The target was a DUF3617 family protein from an unclassified alphaproteobacterium, and the sequence used may represent a single domain. Its binding site spanned several strands, the adjoining loops and a short stretch of helix.

Target sequence: MRTVFVLVSALLPSVSLADSVRHLSVPERFWGTWAPDTDLCRDHKAIFVVSAKGYVTSQASCTVQWVTETAGAGGSIYSAHMRCSNPDAPDEITEVNRVIVPNDRGELSAGPDFGQLKSYRRCPAN

The first baseline was a helical minibinder of 66 residues: SEAEREIEEMKETMEELVKENPDAEPGYLYIENYIGSLSEEEREEELEKIKKMFKNFLKFVKRLSQ

Computed backbone of the complex, before any changes:
């Protein structure tokens, strides 16, 4: 058995062009109160409220640990990594991820993954 | 009424905590939105739920301060 092995070592560029950006807090563009429709801005079961590190819904009170921003075909895609508690068990903390995709109309799509995105509109400030 | 007084005291406490810790604001705004969705009669009926939400808000603020 003859095995002729020629090792060709190619030095690949160490530079990666497809990087993500890690933010320590939610970018300011997402802060505010959000609802599926502006008619639902007073419906406590439909809204969520976001700040730099806070994220609150009817089902969860969350602290944002970091946000990963990745370039997508239509713009940036954000993934918020959070620690959340349920109102019925406030001392039980779970790790939760949310995908957030902004658009040019001041709206966003958000959900647990790309297959479950829902659209939201910003509620007016008082 | 007694319920409205208790609610006002909780709101004042939450407002002060938000000034000290801006990341508590989502919790406060959520609770304020809930209270604002209720009539005065409903606020009396729901007072214990509002108190529970307030207690949970205080726990959340403690976590933010750590």

The binder's second helix lay against target Ile47, Val49 and Val56, while its third met target Ser61 to Thr63 and the region from Ser85 to Ile93. All structures and binding effects described here came from computation, not experiment.

## Design 1

Mutating binder Lys52 to Gln, Phe60 to Trp and Arg63 to Glu sharply decreased predicted affinity. The model could not place this variant reliably. Lys52 had formed a salt bridge with target Asp88, Phe60 had covered target Ser61 to Thr63, and Arg63 had hydrogen-bonded to target Ser85. Lost charge pairing and a bulkier ring were both plausible causes.

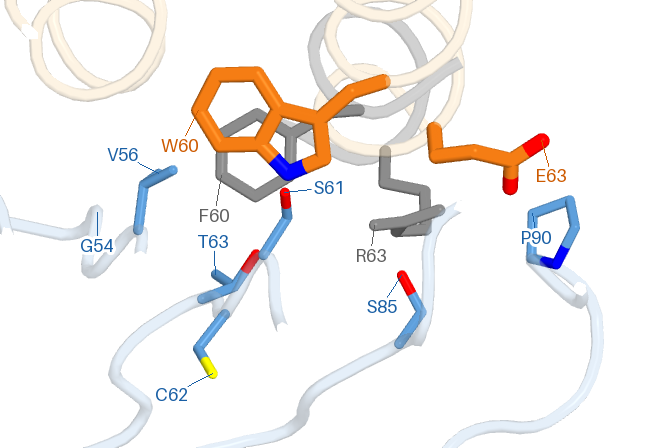
Phe60 to Trp and Arg63 to Glu near target Ser61, Thr63 and Ser85, with old side chains gray, new ones orange and target residues blue. Only one of the repeated predictions is pictured each time, with dashes for its possible hydrogen bonds; the text follows the consensus of the predictions, so the two can differ.

## Design 2

With Pro26 to Met, Asn33 to Val and Ser37 to Leu, the binder was much less likely to bind, by the model. Its position became uncertain. Pro26 had nestled against target Val49, Gly54 and Val56, where methionine may have been too long. Valine could not replace Asn33's side-chain hydrogen bond to the target Cys41 backbone.

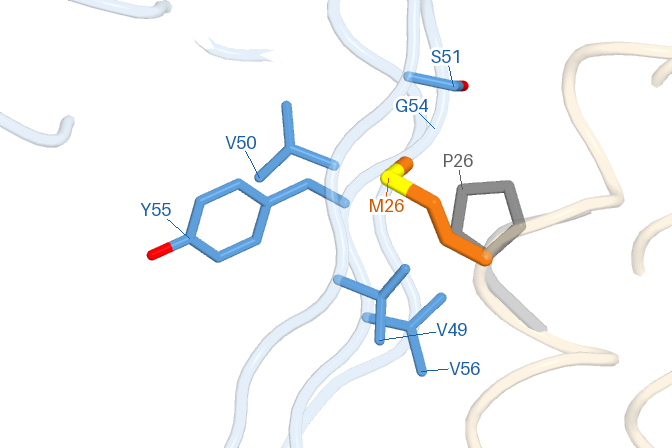
Pro26 to Met, overlaid on the baseline pose, near target Val49, Gly54 and Val56.

## Design 3

Pro26 to Ser, Tyr34 to Arg and Lys52 to Met were together predicted to be highly damaging. No dependable binding mode emerged. The mutations put a hydroxyl beside target Val49, removed the ring touching target His44 and neutralized the partner of target Asp88; any of these could have mattered.

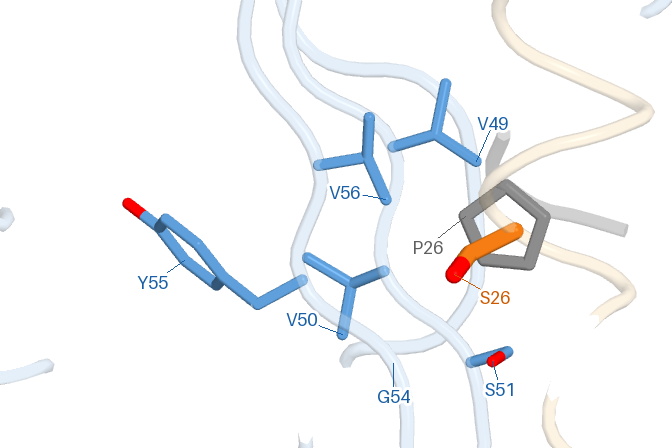
Pro26 to Ser beside target Val49, Ser51 and Val56.

## Design 4

Predicted affinity increased greatly with Glu8 to Arg, Asn33 to Arg and Lys59 to Ser. Arg33 kept the hydrogen bond to the target Cys41 backbone and the contact with target Ile47. Ser59 traded a salt bridge with target Asp91 for a hydrogen bond to the target Pro90 backbone, while Arg8 had no steady partner on the target.

Binder Tyr30 and Ser37 gained hydrogen bonds to the target's Ser58 backbone and His44, respectively, although binder Asn56 and Arg63 lost bonds to the target backbone. The binder may have seated better overall, but no single mutation could be credited. This design became the baseline.

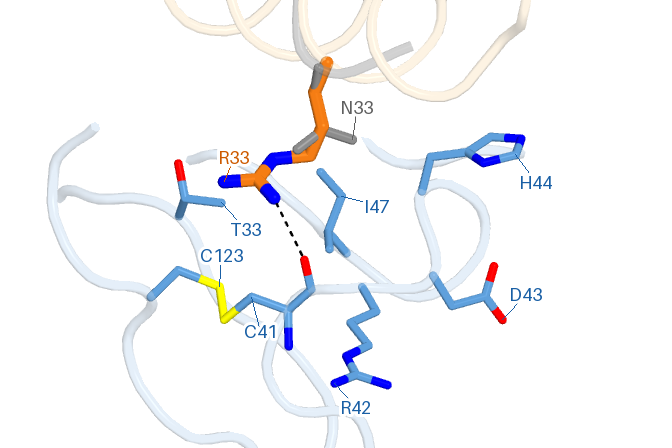
Asn33 to Arg near target Thr33, Cys41 and Ile47.

## Design 5

Combining Tyr30 to Arg, Arg33 to Asn and Tyr34 to Leu was predicted to be severely damaging, and the complex was poorly defined. Tyr30 had lain across target Ile47, Val49 and Val56 while hydrogen-bonding to the target backbone. A flexible, charged side chain probably suited this nonpolar patch poorly.

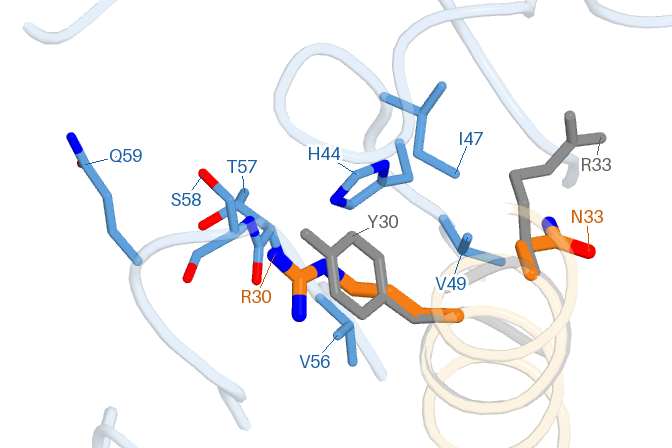
Tyr30 to Arg and Arg33 to Asn, overlaid on the baseline pose, near target His44, Ile47 and Val56.

## Design 6

Glu15 to Gln, Pro26 to Ala and Arg33 to Asn made binding far less likely, by the model. Binder position 15 stayed off the interface. Ala26 retained target Val49 and Gly54 but lost Ser51 and Val56, and Asn33 lacked the bond to the target Cys41 backbone. Binder Asn56 also lost its hydrogen bonds to target Ser61 and Ser85, suggesting that both contacting helices had loosened.

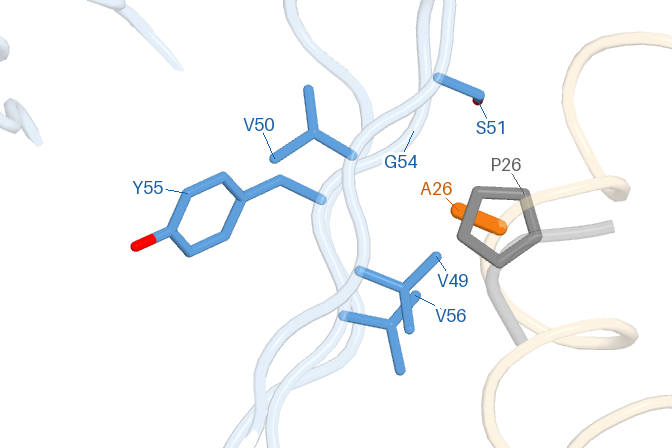
Pro26 to Ala near target Val49, Gly54 and Val56.

## Design 7

A large decrease in predicted affinity followed Pro26 to Ile, Tyr30 to Trp and Ser59 to Phe. The variant had no reliable placement. All three mutations added bulk at contact positions, which may have caused crowding, and the hydroxyls of binder Tyr30 and Ser59 were no longer available to the target backbone.

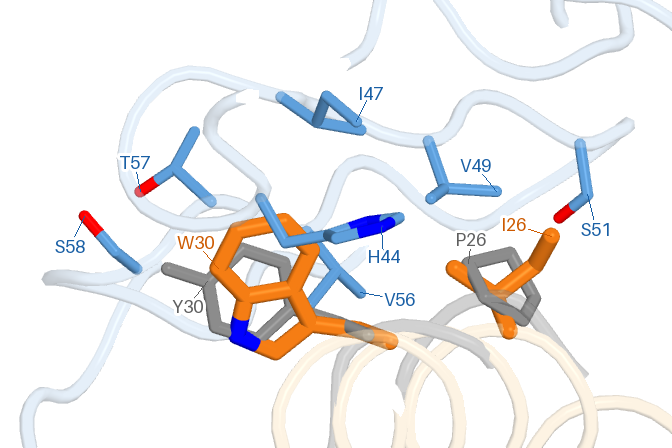
Tyr30 to Trp and Pro26 to Ile near target Ile47, Val49 and Val56.

## Design 8

The binder carrying Asp23 to Trp, Tyr30 to Arg and Met53 to Tyr was far less likely to bind, by the model. Its orientation was unresolved. Large rings replaced the side chains touching target Lys53 and Pro87. Arg30, shared with design 5, again pointed to a cost of putting charge on the nonpolar patch.

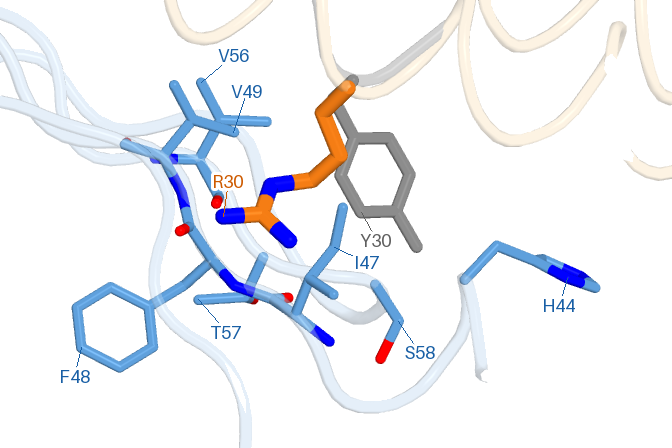
Tyr30 to Arg, overlaid on the baseline pose, near target Ile47, Val49 and Val56.

## Design 9

Gly27 to Leu, Arg33 to Lys and Asn56 to Ala strongly decreased predicted affinity, leaving the complex uncertain. Asn56 had hydrogen-bonded to target Ser61, Ser85 and the Asn86 backbone, which a methyl group cannot do. Gly27 had only grazed target Val56, but there may have been little room for leucine.

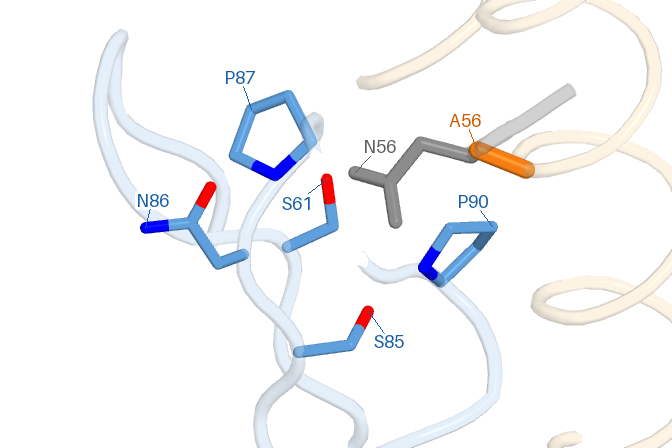
Asn56 to Ala near target Ser61, Ser85 and Asn86.

## Design 10

The mutations Gly27 to Ser, Arg33 to Ile and Asn56 to Asp were predicted to be very damaging. No trustworthy arrangement was found. Aspartate matches asparagine in size but lacks its hydrogen-bond donor, and its charge may have been unwelcome near target Asp88. Ile33 had no polar group to offer the target Cys41 backbone.

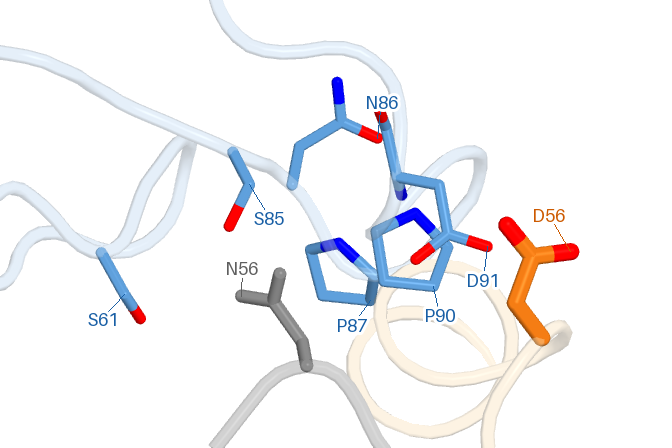
Asn56 to Asp, overlaid on the baseline pose, near target Ser61, Ser85 and Pro87.

## Design 11

After Pro26 to Leu, Phe60 to Leu and Arg63 to Thr, predicted affinity decreased steeply. The model did not settle on an interface. Phe60 had spanned target Gly54, Val56 and Ser61 to Thr63, and Arg63 had reached target Ser85 and Ile93. Shorter replacements probably left gaps, while Leu26 may have crowded the target.

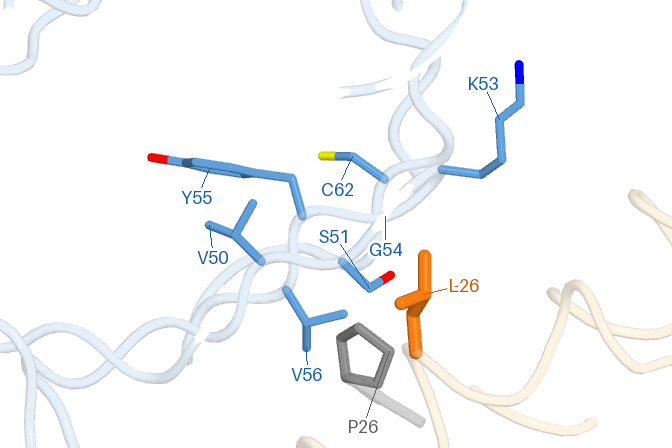
Pro26 to Leu beside target Ser51, Gly54 and Val56.

## Design 12

Asp23 to Tyr, Asn56 to Tyr and Leu64 to Gln left the binder much less likely to bind, by the model. Tyr56 preserved hydrogen bonds to target Ser61 and Ser85. However, Tyr23 only brushed target Lys53, Gln64 largely withdrew from target Lys53 and Thr63, and binder Ser37 lost target His44. These losses may have outweighed new contacts made by binder Tyr30 and Arg33.

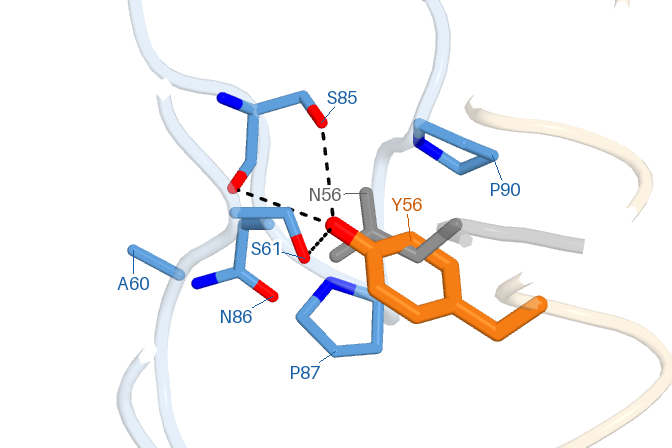
Asn56 to Tyr near target Ser61, Ser85 and Pro87.

## Design 13

Glu6 to Leu, Pro26 to Ala and Met53 to Leu were jointly predicted to be advantageous. Leu6 was off the interface, Ala26 kept only target Val49, and Leu53 touched target Pro87 as methionine had. Binder Tyr30 lost its bond to the target His44 backbone. The contacts did not explain the gain, although alanine and leucine may have stabilized the helices.

This design became the baseline. Its inclusion of Ala26 suggested that the decrease in design 6 owed more to the accompanying mutations, perhaps Arg33 to Asn.

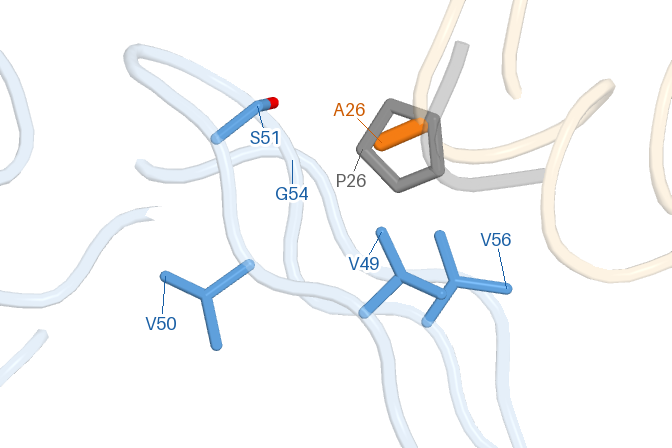
Pro26 to Ala beside target Val49, Ser51 and Val56.

## Design 14

Predicted affinity decreased heavily with Asp23 to Gly, Tyr30 to Ala and Arg33 to Glu. The binder could not be positioned with confidence. Removing the Tyr30 ring probably uncovered the nonpolar patch, and Glu33 reversed the charge beside target Thr33 and Ile47. Gly23 offered no side chain to target Lys53.

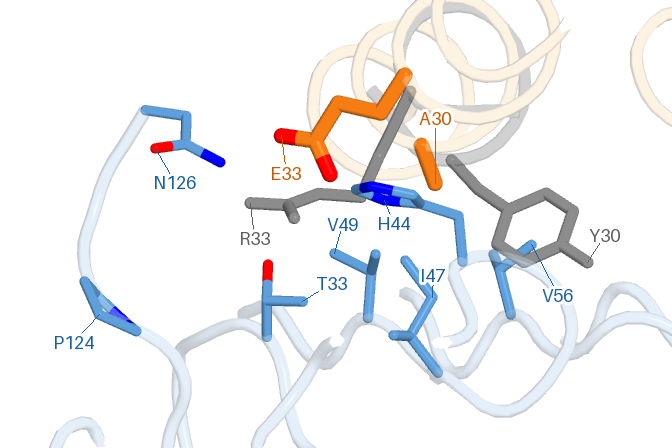
Tyr30 to Ala and Arg33 to Glu, overlaid on the baseline pose, near target Thr33, Ile47 and Val49.

## Design 15

Asp23 to Glu, Tyr34 to Gln and Gln66 to Glu made the binder less likely to bind, by the model. Glu23 additionally reached target Thr63, and Gln34 left target Lys45 for His44. Glu66 lost the hydrogen bond to target Arg83 despite its complementary charge. Binder Lys52 and Leu53 lost contact with target Pro87, and binder Asn56 lost its bond to target Ser61, suggesting a weaker hold by the third helix.

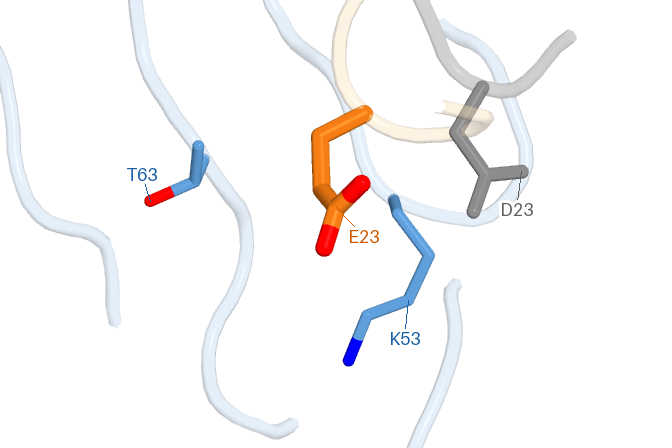
Asp23 to Glu near target Lys53 and Thr63.

## Design 16

Together, Gly27 to Thr, Tyr34 to Asp and Asn56 to Gln were predicted to be strongly damaging, with no clear bound arrangement. Glutamine's extra carbon may have displaced the amide from target Ser61 and Ser85. Alternatively, branched Thr27 may have crowded target Val56, or Asp34 may have poorly replaced the ring against target Lys45.

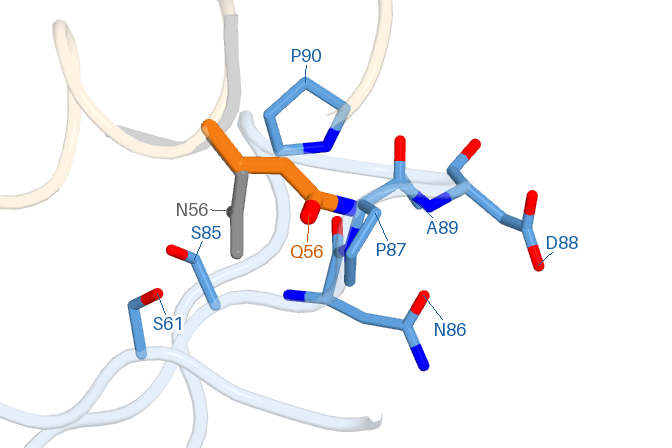
Asn56 to Gln, overlaid on the baseline pose, near target Ser61, Ser85 and Pro87.

## Design 17

Tyr30 to His, Lys52 to Arg and Lys55 to Ala greatly decreased predicted affinity. Yet His30 kept tyrosine's contacts, Arg52 kept the salt bridge with target Asp88, and position 55 remained peripheral. Binder Asn56 lost its bond to the target Ser85 backbone. The contacts explained little of the decrease, although the smaller, more polar histidine may have covered the nonpolar patch less effectively.

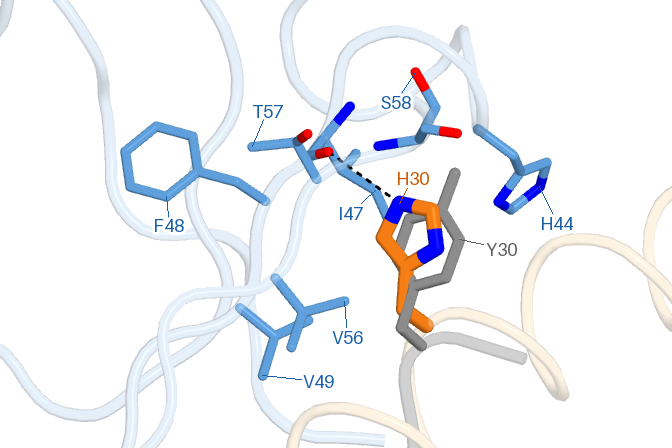
Tyr30 to His near target Ile47, Val49, Val56 and Ser58.

## Final design and target preferences

Design 13 was the best overall, with a confidently modelled interface and much higher predicted affinity than the starting binder. It carried Glu6 to Leu, Glu8 to Arg, Pro26 to Ala, Asn33 to Arg, Met53 to Leu and Lys59 to Ser.

Final sequence: SEAERLIREMKETMEELVKENPDAEAGYLYIERYIGSLSEEEREEELEKIKKLFKNFLSFVKRLSQ

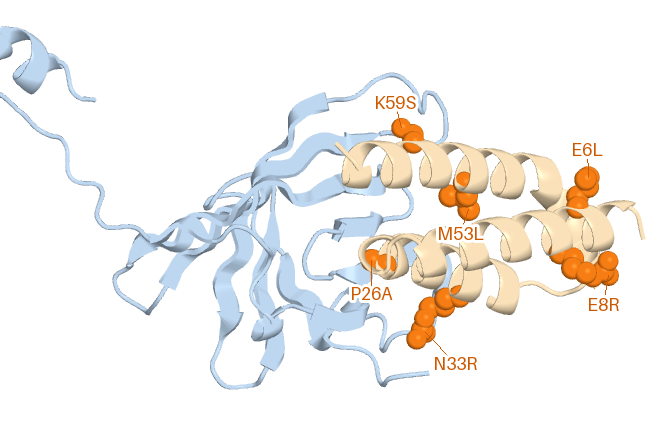
The final complex, with the target pale blue, the binder pale orange and side chains that differ from the start shown as orange spheres.

Because mutations were always combined, preferences at single positions remained inferences. On the binder's second helix, the predictions favored tyrosine at 30, covering target Ile47, Val49 and Val56 and bonding to the Ser58 backbone. They also favored compact residues at 26 and 27, arginine at 33 and tyrosine at 34.

On the third helix, they favored Asn56 bonding to target Ser61 and Ser85, Phe60 lying across the strands, and Arg63 reaching target Arg83 and Ser85. Binder Lys52, Leu53 and Ser59 complemented the target loop with a positive charge for Asp88, a nonpolar surface for Pro87 and a hydroxyl for the Pro90 backbone. The predictions argued against bulk at binder positions 26, 27 and 59, acidic residues at 33, 56 and 63, and replacing Tyr30, Asn56 or Phe60, even with similar side chains.